Nanobody variants against a SinR family protein

The target, a SinR family protein or one domain of it: MTVYSISYDLHDPGQDYEELHEEIKDFGAWWHHLESTWLVDTSSTASKIVDELSPHLDSNDELLVTRLSGSWASWGINDSGNDWLHEHL

The starting nanobody: EVQLVESGGGVVQPGGSLRLSCAASGFSISDYGMYWYRQAAGIERELIASIGHRGRTNYVDSVKGRFTISRDNSENTMYLQMNSLRAEDTGLYYCAALDARLWYSDPPDYWGQGTLVTVSS

Predicted starting complex, target first:
Amino acid sequence: MTVYSISYDLHDPGQDYEELHEEIKDFGAWWHHLESTWLVDTSSTASKIVDELSPHLDSNDELLVTRLSGSWASWGINDSGNDWLHEHL
Amino acid sequence: EVQLVESGGGVVQPGGSLRLSCAASGFSISDYGMYWYRQAAGIERELIASIGHRGRTNYVDSVKGRFTISRDNSENTMYLQMNSLRAEDTGLYYCAALDARLWYSDPPDYWGQGTLVTVSS
């Protein structure tokens, strides 16, 4: 299993992005402590994540999925958020 | 009251099988991501398998092909079928649950007490 960062800019305020969030959560154990960045611990791949999330995006939205190497540091993340990072990275 | 209760652990010979259950009470698992963790002696616990609220499964390489995670929402129970067990599978097995409906979610809200699996000749 591998941890990916999923980052996006969503530009349609009238669009319901609930399905995007539900699909992200379904990929595996998730971390969501930033507005537009999720981490997921999954046996999937970056390209498969993009393929399955992109149907829930509009043509003007942006999405980036990046595999994490395990080195990390944080500022302002609460204890439960940092505990997740220690456990999964 | 909310509870997760693991069962099905025990002593088994290498190559044997066990089926673990994680029964939930006080909430419905249908909207929850569900997780199995394993903790061997002297090692931090590790996530070994997960099943999303929509059924997507994940496995670490060391168990892929041997373990199968499943859920039965009507019985409010998650399972881990463990086949071809090895000595290195020995440890305390925990289930955990996290509400997938939350906008900002913390790590798993609920944890079981653990069930011990011992694989020994």
């Amino acid at each position: 299993m591998t941890v990916y960062s999923i980052s996006y800019d969503l530009h349609d305020p009238g669009q319901d992005y609930e399905e995007l969030h539900e699909e992200i959560k379904d990929f595996g154990a998730w971390w969501h402590h930033l507005e537009s960045t999720w981490l997921v611990d999954t046996s999937s791949t970056a390209s498969k994540i993009v393929d399955e999330l992109s149907p829930h995006l509009d043509s003007n939205d942006e999405l980036l999925v990046t595999r994490l190497s395990g080195s990390w540091a944080s500022w302002g993340i609460n204890d439960s958020g940092n505990d997740w990072l220690h456990e999964h990275l | 009251e909310v509870q997760l209760v693991e069962s099905g652990g025990g002593v088994v010979q290498p190559g044997g099988s066990l089926r673990l259950s994680c029964a939930a009470s006080g909430f419905s698992i249908s909207d929850y991501g569900m997780y199995w963790y394993r903790q061997a002696a002297g090692i931090e616990r590790e996530l070994i398998a997960s099943i999303g609220h929509r059924g997507r499964t994940n496995y670490v390489d060391s168990v892929k092909g041997r373990f199968t995670i499943s859920r039965d929402n009507s019985e409010n129970t998650m399972y881990l079928q463990m086949n071809s067990l090895r000595a290195e599978d020995t440890g305390l097995y925990y289930c955990a649950a996290l509400d997938a409906r939350l906008w900002y979610s913390d790590p798993p809200d609920y944890w079981g007490q653990g069930t011990l699996v011992t694989v020994s000749s």

The site includes an acidic helix, bearing the target's Glu19, Glu22, Glu23 and Asp26, and an aromatic stretch from Trp30 to His33. The binder's CDR2 loop faces the acidic residues, while CDR3 lies along the aromatic ones and reaches the target's Ser80. Numbering runs sequentially along each chain and follows no antibody scheme. Every structure and every shift in binding described here is computed, not measured. Each round makes one change to the reference, the best design so far.

What happens in round 1, when the binder's arginine 54 changes to glutamine? The variant scores far below the starting design. Arg54 forms salt bridges with the target's Glu19 and Glu23 and rests against its Glu22 and Asp26. The variant cannot be placed reliably, but losing a positive charge among so many acids is the likely cost. Arginine stays.

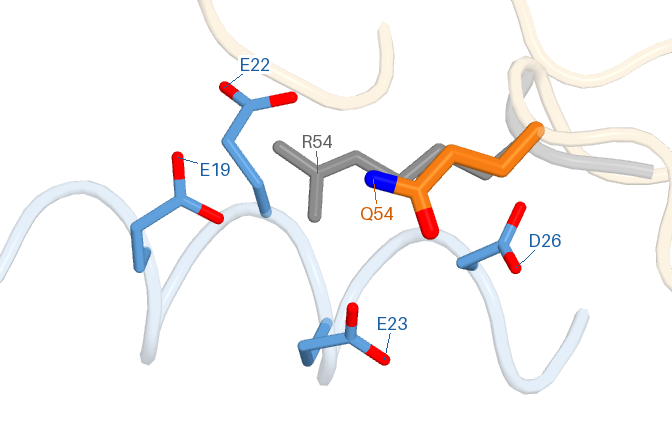
Arginine 54 (old side chain, gray) to glutamine (new, orange), overlaid on the reference pose, with the target's Glu19, Glu22, Glu23 and Asp26 in blue. These views use one predicted model apiece and draw its polar contacts as dashes; the discussion ignores those that don't recur across predictions.

How does arginine 101 to tryptophan fare in CDR3? It is predicted to diminish binding and is dropped. Arg101 only grazes the target's Lys25, and the variant's pose is uncertain, so the contacts do not explain the loss.

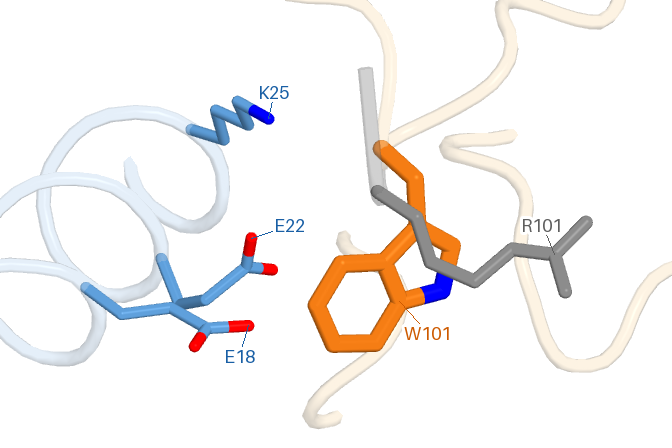
Arginine 101 to tryptophan, with the target's Glu18, Glu22 and Lys25.

What about alanine 100 to phenylalanine, next door? The modelled interaction gets weaker, and alanine remains. Ala100 hydrogen-bonds through its backbone to the target's Lys25. A large ring may be hard to accommodate there, though there is no dependable structure of the variant to check.

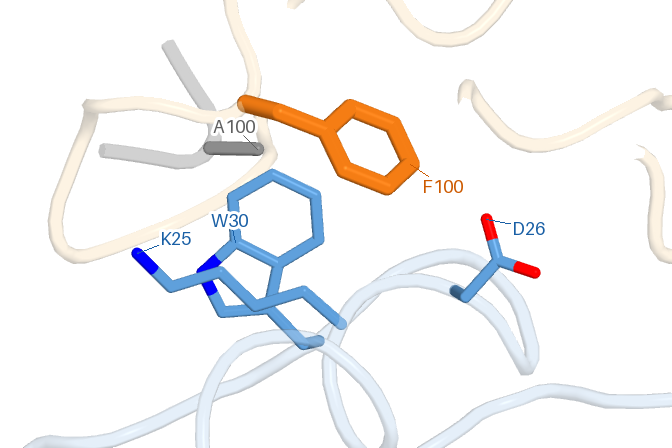
Alanine 100 to phenylalanine, with the target's Lys25, Asp26 and Trp30.

What does leucine 98 to glutamine do in round 4? It is predicted to boost binding greatly and is carried forward. Leucine simply lies against the target's Trp30. Glutamine keeps that contact and adds a hydrogen bond to the Trp30 backbone, while the binder's Ser105 gains a backbone hydrogen bond to the target's His33. The amide probably satisfies a polar group on the target's strand, which a hydrocarbon side chain cannot do.

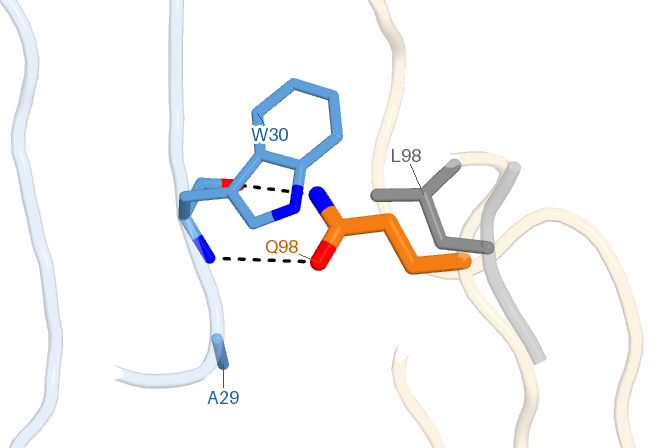
Leucine 98 to glutamine, with the target's Ala29 and Trp30.

With Gln98 in place, how does tryptophan 103 to leucine compare? It scores above the reference and replaces it. Both side chains touch the target's His21 and His32, and the backbone hydrogen bond to His32 survives. Leucine also reaches the target's Trp38, although the binder's Tyr104 loses contact with the target's His33. The smaller side chain may settle more easily among these rings.

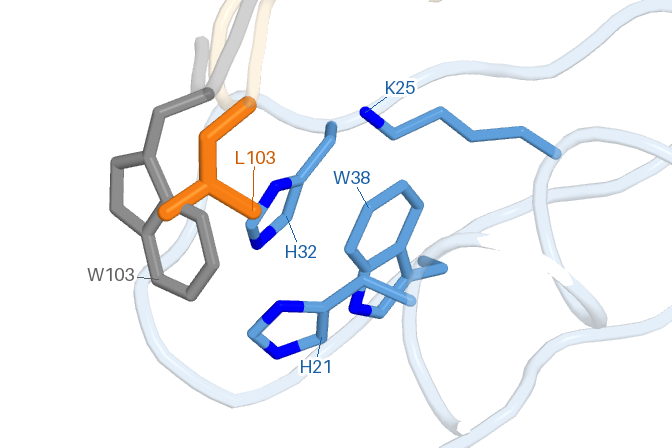
Tryptophan 103 to leucine, with the target's His21, His32 and Trp38.

And leucine 103 to glutamate? Predicted binding is about the same, so leucine stays. Glutamate trades leucine's packing for a hydrogen bond to the target's His21 and keeps the backbone bond to His32. The target's His33 regains contact with the binder's Tyr104 but loses its bond to Ser105. Since a charged residue does as well, leucine's advantage over tryptophan seems to lie in size more than hydrophobicity.

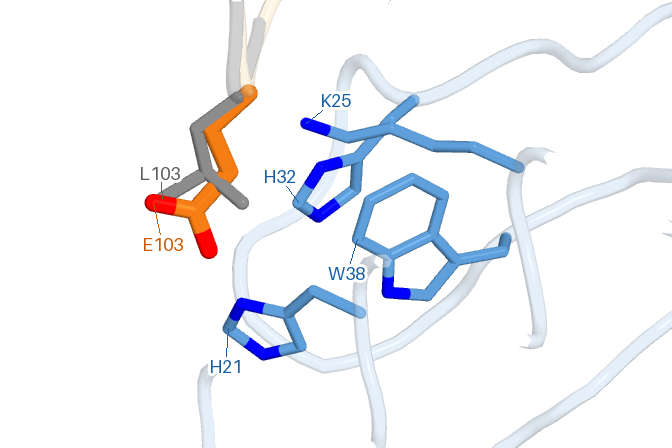
Leucine 103 to glutamate, with the target's His21, His32 and Trp38.

What follows from aspartate 106 to glycine in round 7? The modelled interaction gets stronger, and glycine joins the reference. Aspartate's hydrogen bonds to the target's Asn78 and Ser80 give way to a bond from glycine's backbone to the target's His33. The binder's Tyr104 and Pro107 also gain contact with the target's His33 and Ser80, respectively. Removing the side chain plausibly lets the loop lie closer.

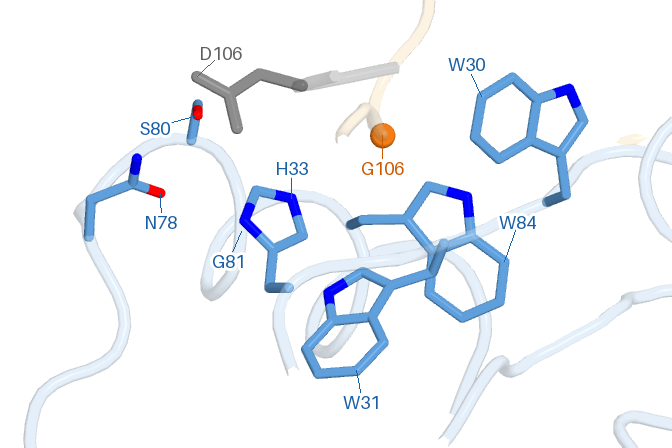
Aspartate 106 to glycine, with the target's His33, Asn78 and Ser80.

Back in CDR2, what is the effect of glycine 52 to arginine? It is predicted to diminish binding sharply and is set aside. Gly52 makes only glancing contact with the target's Asp26, and no trustworthy pose emerges for the variant. A positive charge might seem suited to this acidic area, but there is probably no room for so long a side chain.

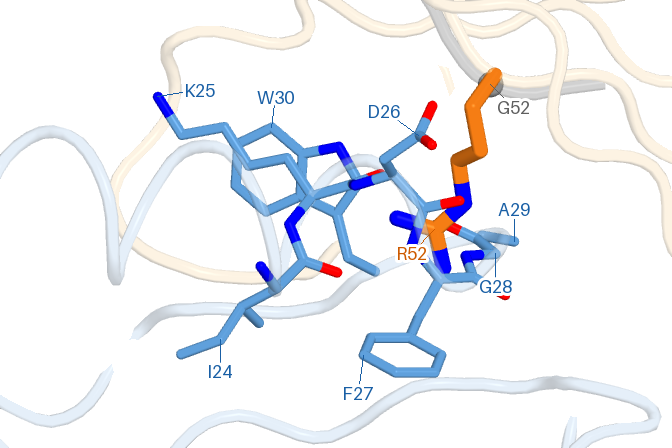
Glycine 52 to arginine, overlaid on the reference pose, with the target's Ile24 through Trp30.

Where does tyrosine 104 to arginine land? It scores below the reference, which keeps tyrosine. Arginine preserves the contacts with the target's His32 and His33 and adds Leu34. Around the target's Trp30, the binder's Gln98 loses a hydrogen bond, Ser105 swaps packing for a hydrogen bond, and Ala100 comes into contact. The binder's Arg56 also ends up near the target's like-charged Lys48. These indirect shifts may outweigh the local gain.

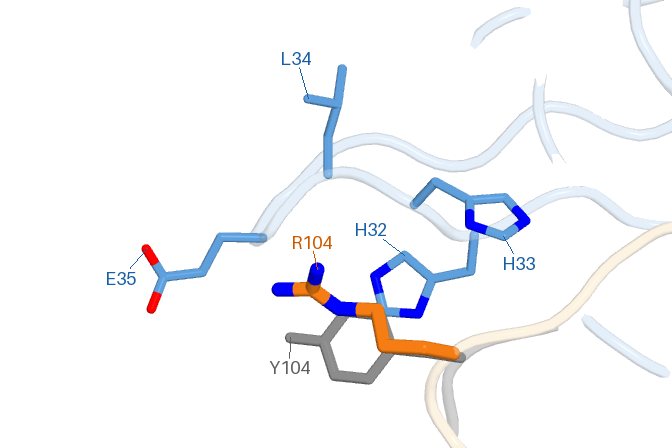
Tyrosine 104 to arginine, with the target's His32, His33 and Leu34.

How does arginine 54 to lysine turn out in round 10? The two score about level, and arginine is retained. Lysine keeps the salt bridge to the target's Glu23 and the contacts with Asp26, but lets go of Glu19 and Glu22. The binder's His53 picks up packing against that Glu22. Set beside the glutamine result, this suggests that positive charge matters more than the exact side chain.

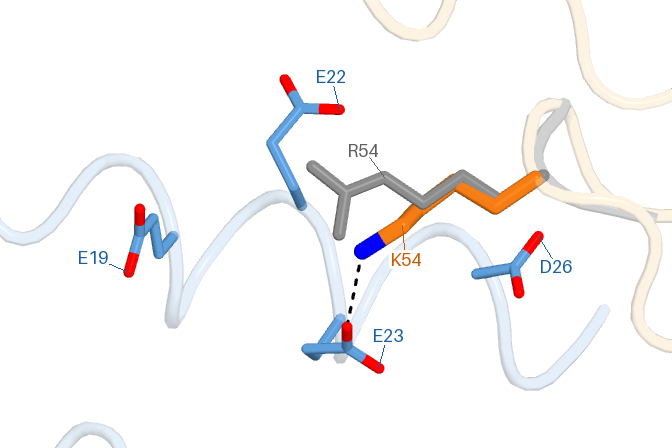
Arginine 54 to lysine, with the target's Glu19, Glu22, Glu23 and Asp26.

What comes of serine 105 to asparagine? The modelled interaction hardly moves, so serine stays. Either residue leans on the target's Trp30 and uses its backbone to bond with the target's His32 and His33. Those bonds need no particular side chain, which may explain the tolerance.

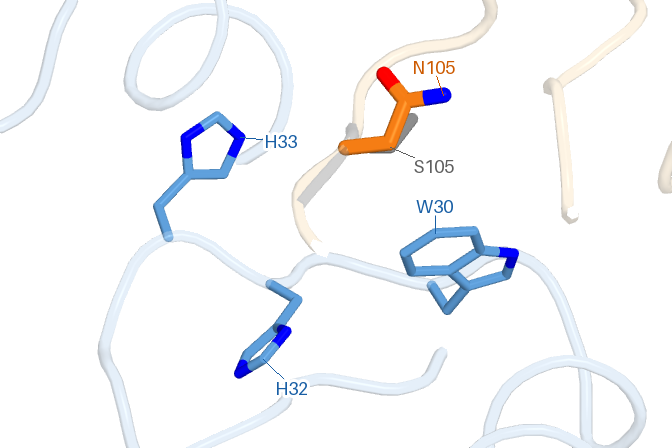
Serine 105 to asparagine, with the target's Trp30, His32 and His33.

What if serine 50 changes to aspartate in CDR2? The variant scores below the reference and is not kept. Both residues only brush the target's Met1, Gly28 and Ala29. In the binder's framework, however, Tyr37 loses its packing with the target's His88, and Leu47 with the target's Asp41. A charge without a partner may unsettle that side of the interface.

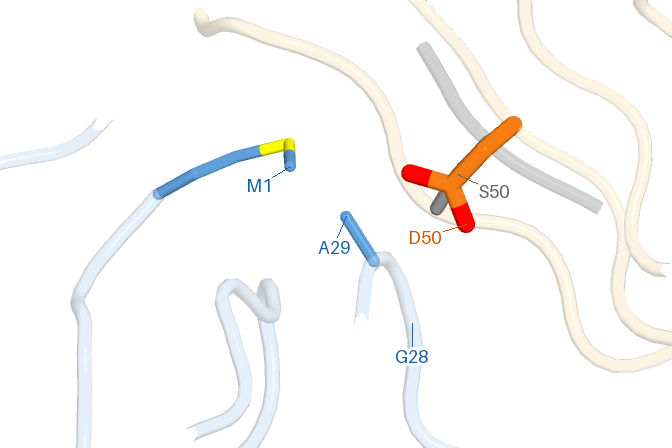
Serine 50 to aspartate, with the target's Met1, Gly28 and Ala29.

How does the design respond to glycine 106 to serine? The modelled interaction gets weaker, and glycine remains. Where glycine offers just its backbone bond to the target's His33, serine touches the target's Trp31, His33 and Trp84 and hydrogen-bonds with His33, Ser80 and Trp84. Yet the binder's Ser105 loses its bond to His33, and Pro107 its contact with Trp84. As with aspartate, a side chain here seems to disturb how the neighbours sit.

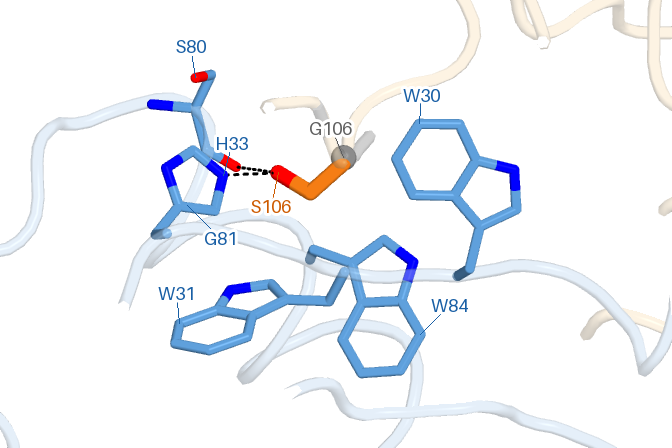
Glycine 106 to serine, with the target's Trp31, His33, Ser80 and Trp84.

What does glutamine 98 to phenylalanine bring in round 14? It scores far below the reference, so glutamine stays. In the reference, Gln98 rests on the target's Trp30 and hydrogen-bonds to both its backbone and its side chain. Phenylalanine makes neither bond and scarcely meets Trp30. The binder's Gly106 and Pro107 also lose their links to the target's His33 and Trp84. Together with leucine, this points to a need for polar bonding here.

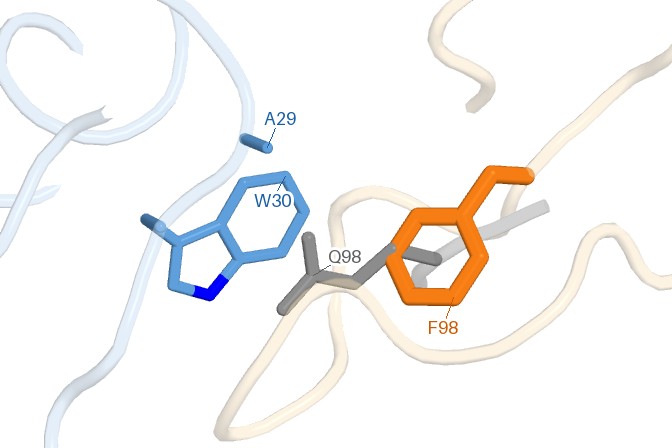
Glutamine 98 to phenylalanine, with the target's Ala29 and Trp30.

And proline 107 to glutamine? Predicted binding is essentially unchanged, and proline is kept. Glutamine retains proline's contacts with the target's Ser80 and Trp84, adds Asp83, and hydrogen-bonds to Ser80 and Glu87. The extra bonds may only offset the loss of proline's rigidity.

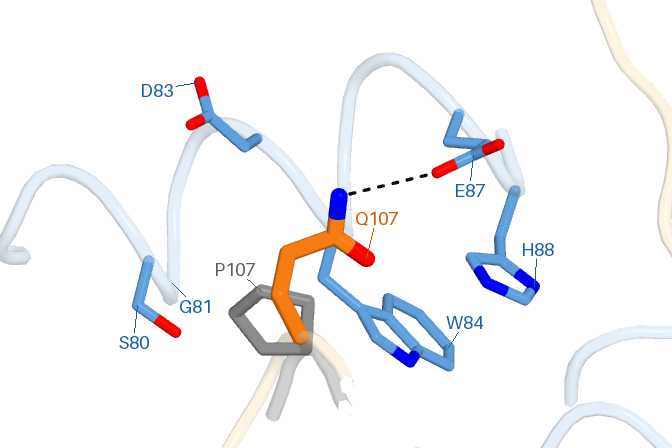
Proline 107 to glutamine, with the target's Ser80, Asp83, Trp84 and Glu87.

What is the result of arginine 56 to aspartate in CDR2? The change is predicted to diminish binding, and arginine stays. Arg56 lies against the target's Asp26 and Phe27 and forms a salt bridge with its Glu52. Aspartate gains a backbone bond to Asp26 but loses Phe27 and Glu52, and its negative charge beside Asp26 probably causes repulsion. At the target's Trp30, the binder also loses a Gln98 hydrogen bond and Ser105 packing, while gaining an Ala100 contact.

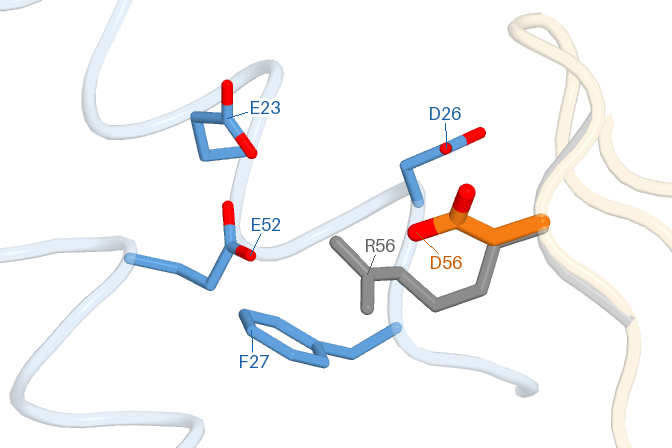
Arginine 56 to aspartate, with the target's Asp26, Phe27 and Glu52.

The best design overall combines leucine 98 to glutamine, tryptophan 103 to leucine and aspartate 106 to glycine. It scores far above the start, and its interface is predicted with confidence.

Its sequence: EVQLVESGGGVVQPGGSLRLSCAASGFSISDYGMYWYRQAAGIERELIASIGHRGRTNYVDSVKGRFTISRDNSENTMYLQMNSLRAEDTGLYYCAAQDARLLYSGPPDYWGQGTLVTVSS

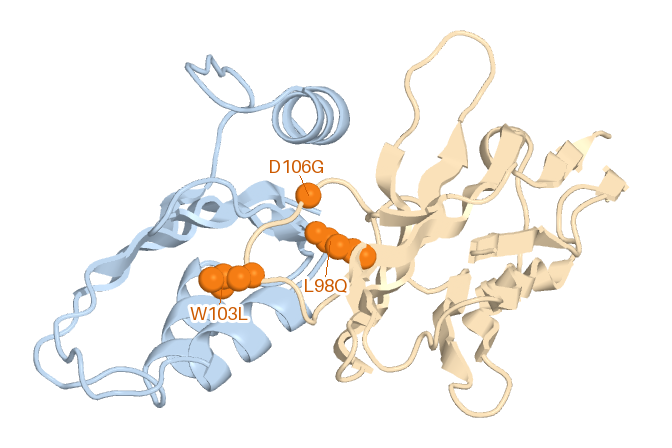
The final complex, with the target in pale blue, the binder in pale orange and the side chains that differ from the start as orange spheres.

So what does this target want from a binder? In CDR2, the predictions favor positive charge facing the target's acids: arginine or lysine at 54, and arginine at 56. The binder's His53, Asn58 and framework add modelled contacts, though these positions are not varied. In CDR3, the predictions favor glutamine at 98 to bond with the target's Trp30, a medium-sized residue such as leucine or glutamate at 103, tyrosine over arginine at 104, and glycine at 106, with the loop's backbone bonding to the target's His32 and His33. Binder positions 105 and 107 tolerate asparagine and glutamine, respectively.

The predictions disfavor aspartate at binder positions 50 and 56, loss of charge at 54, arginine at 52, large aromatic rings at 100 and 101, and hydrophobic residues at 98. They also favor judging a loop as a whole, since a residue can gain contacts while its neighbours lose theirs.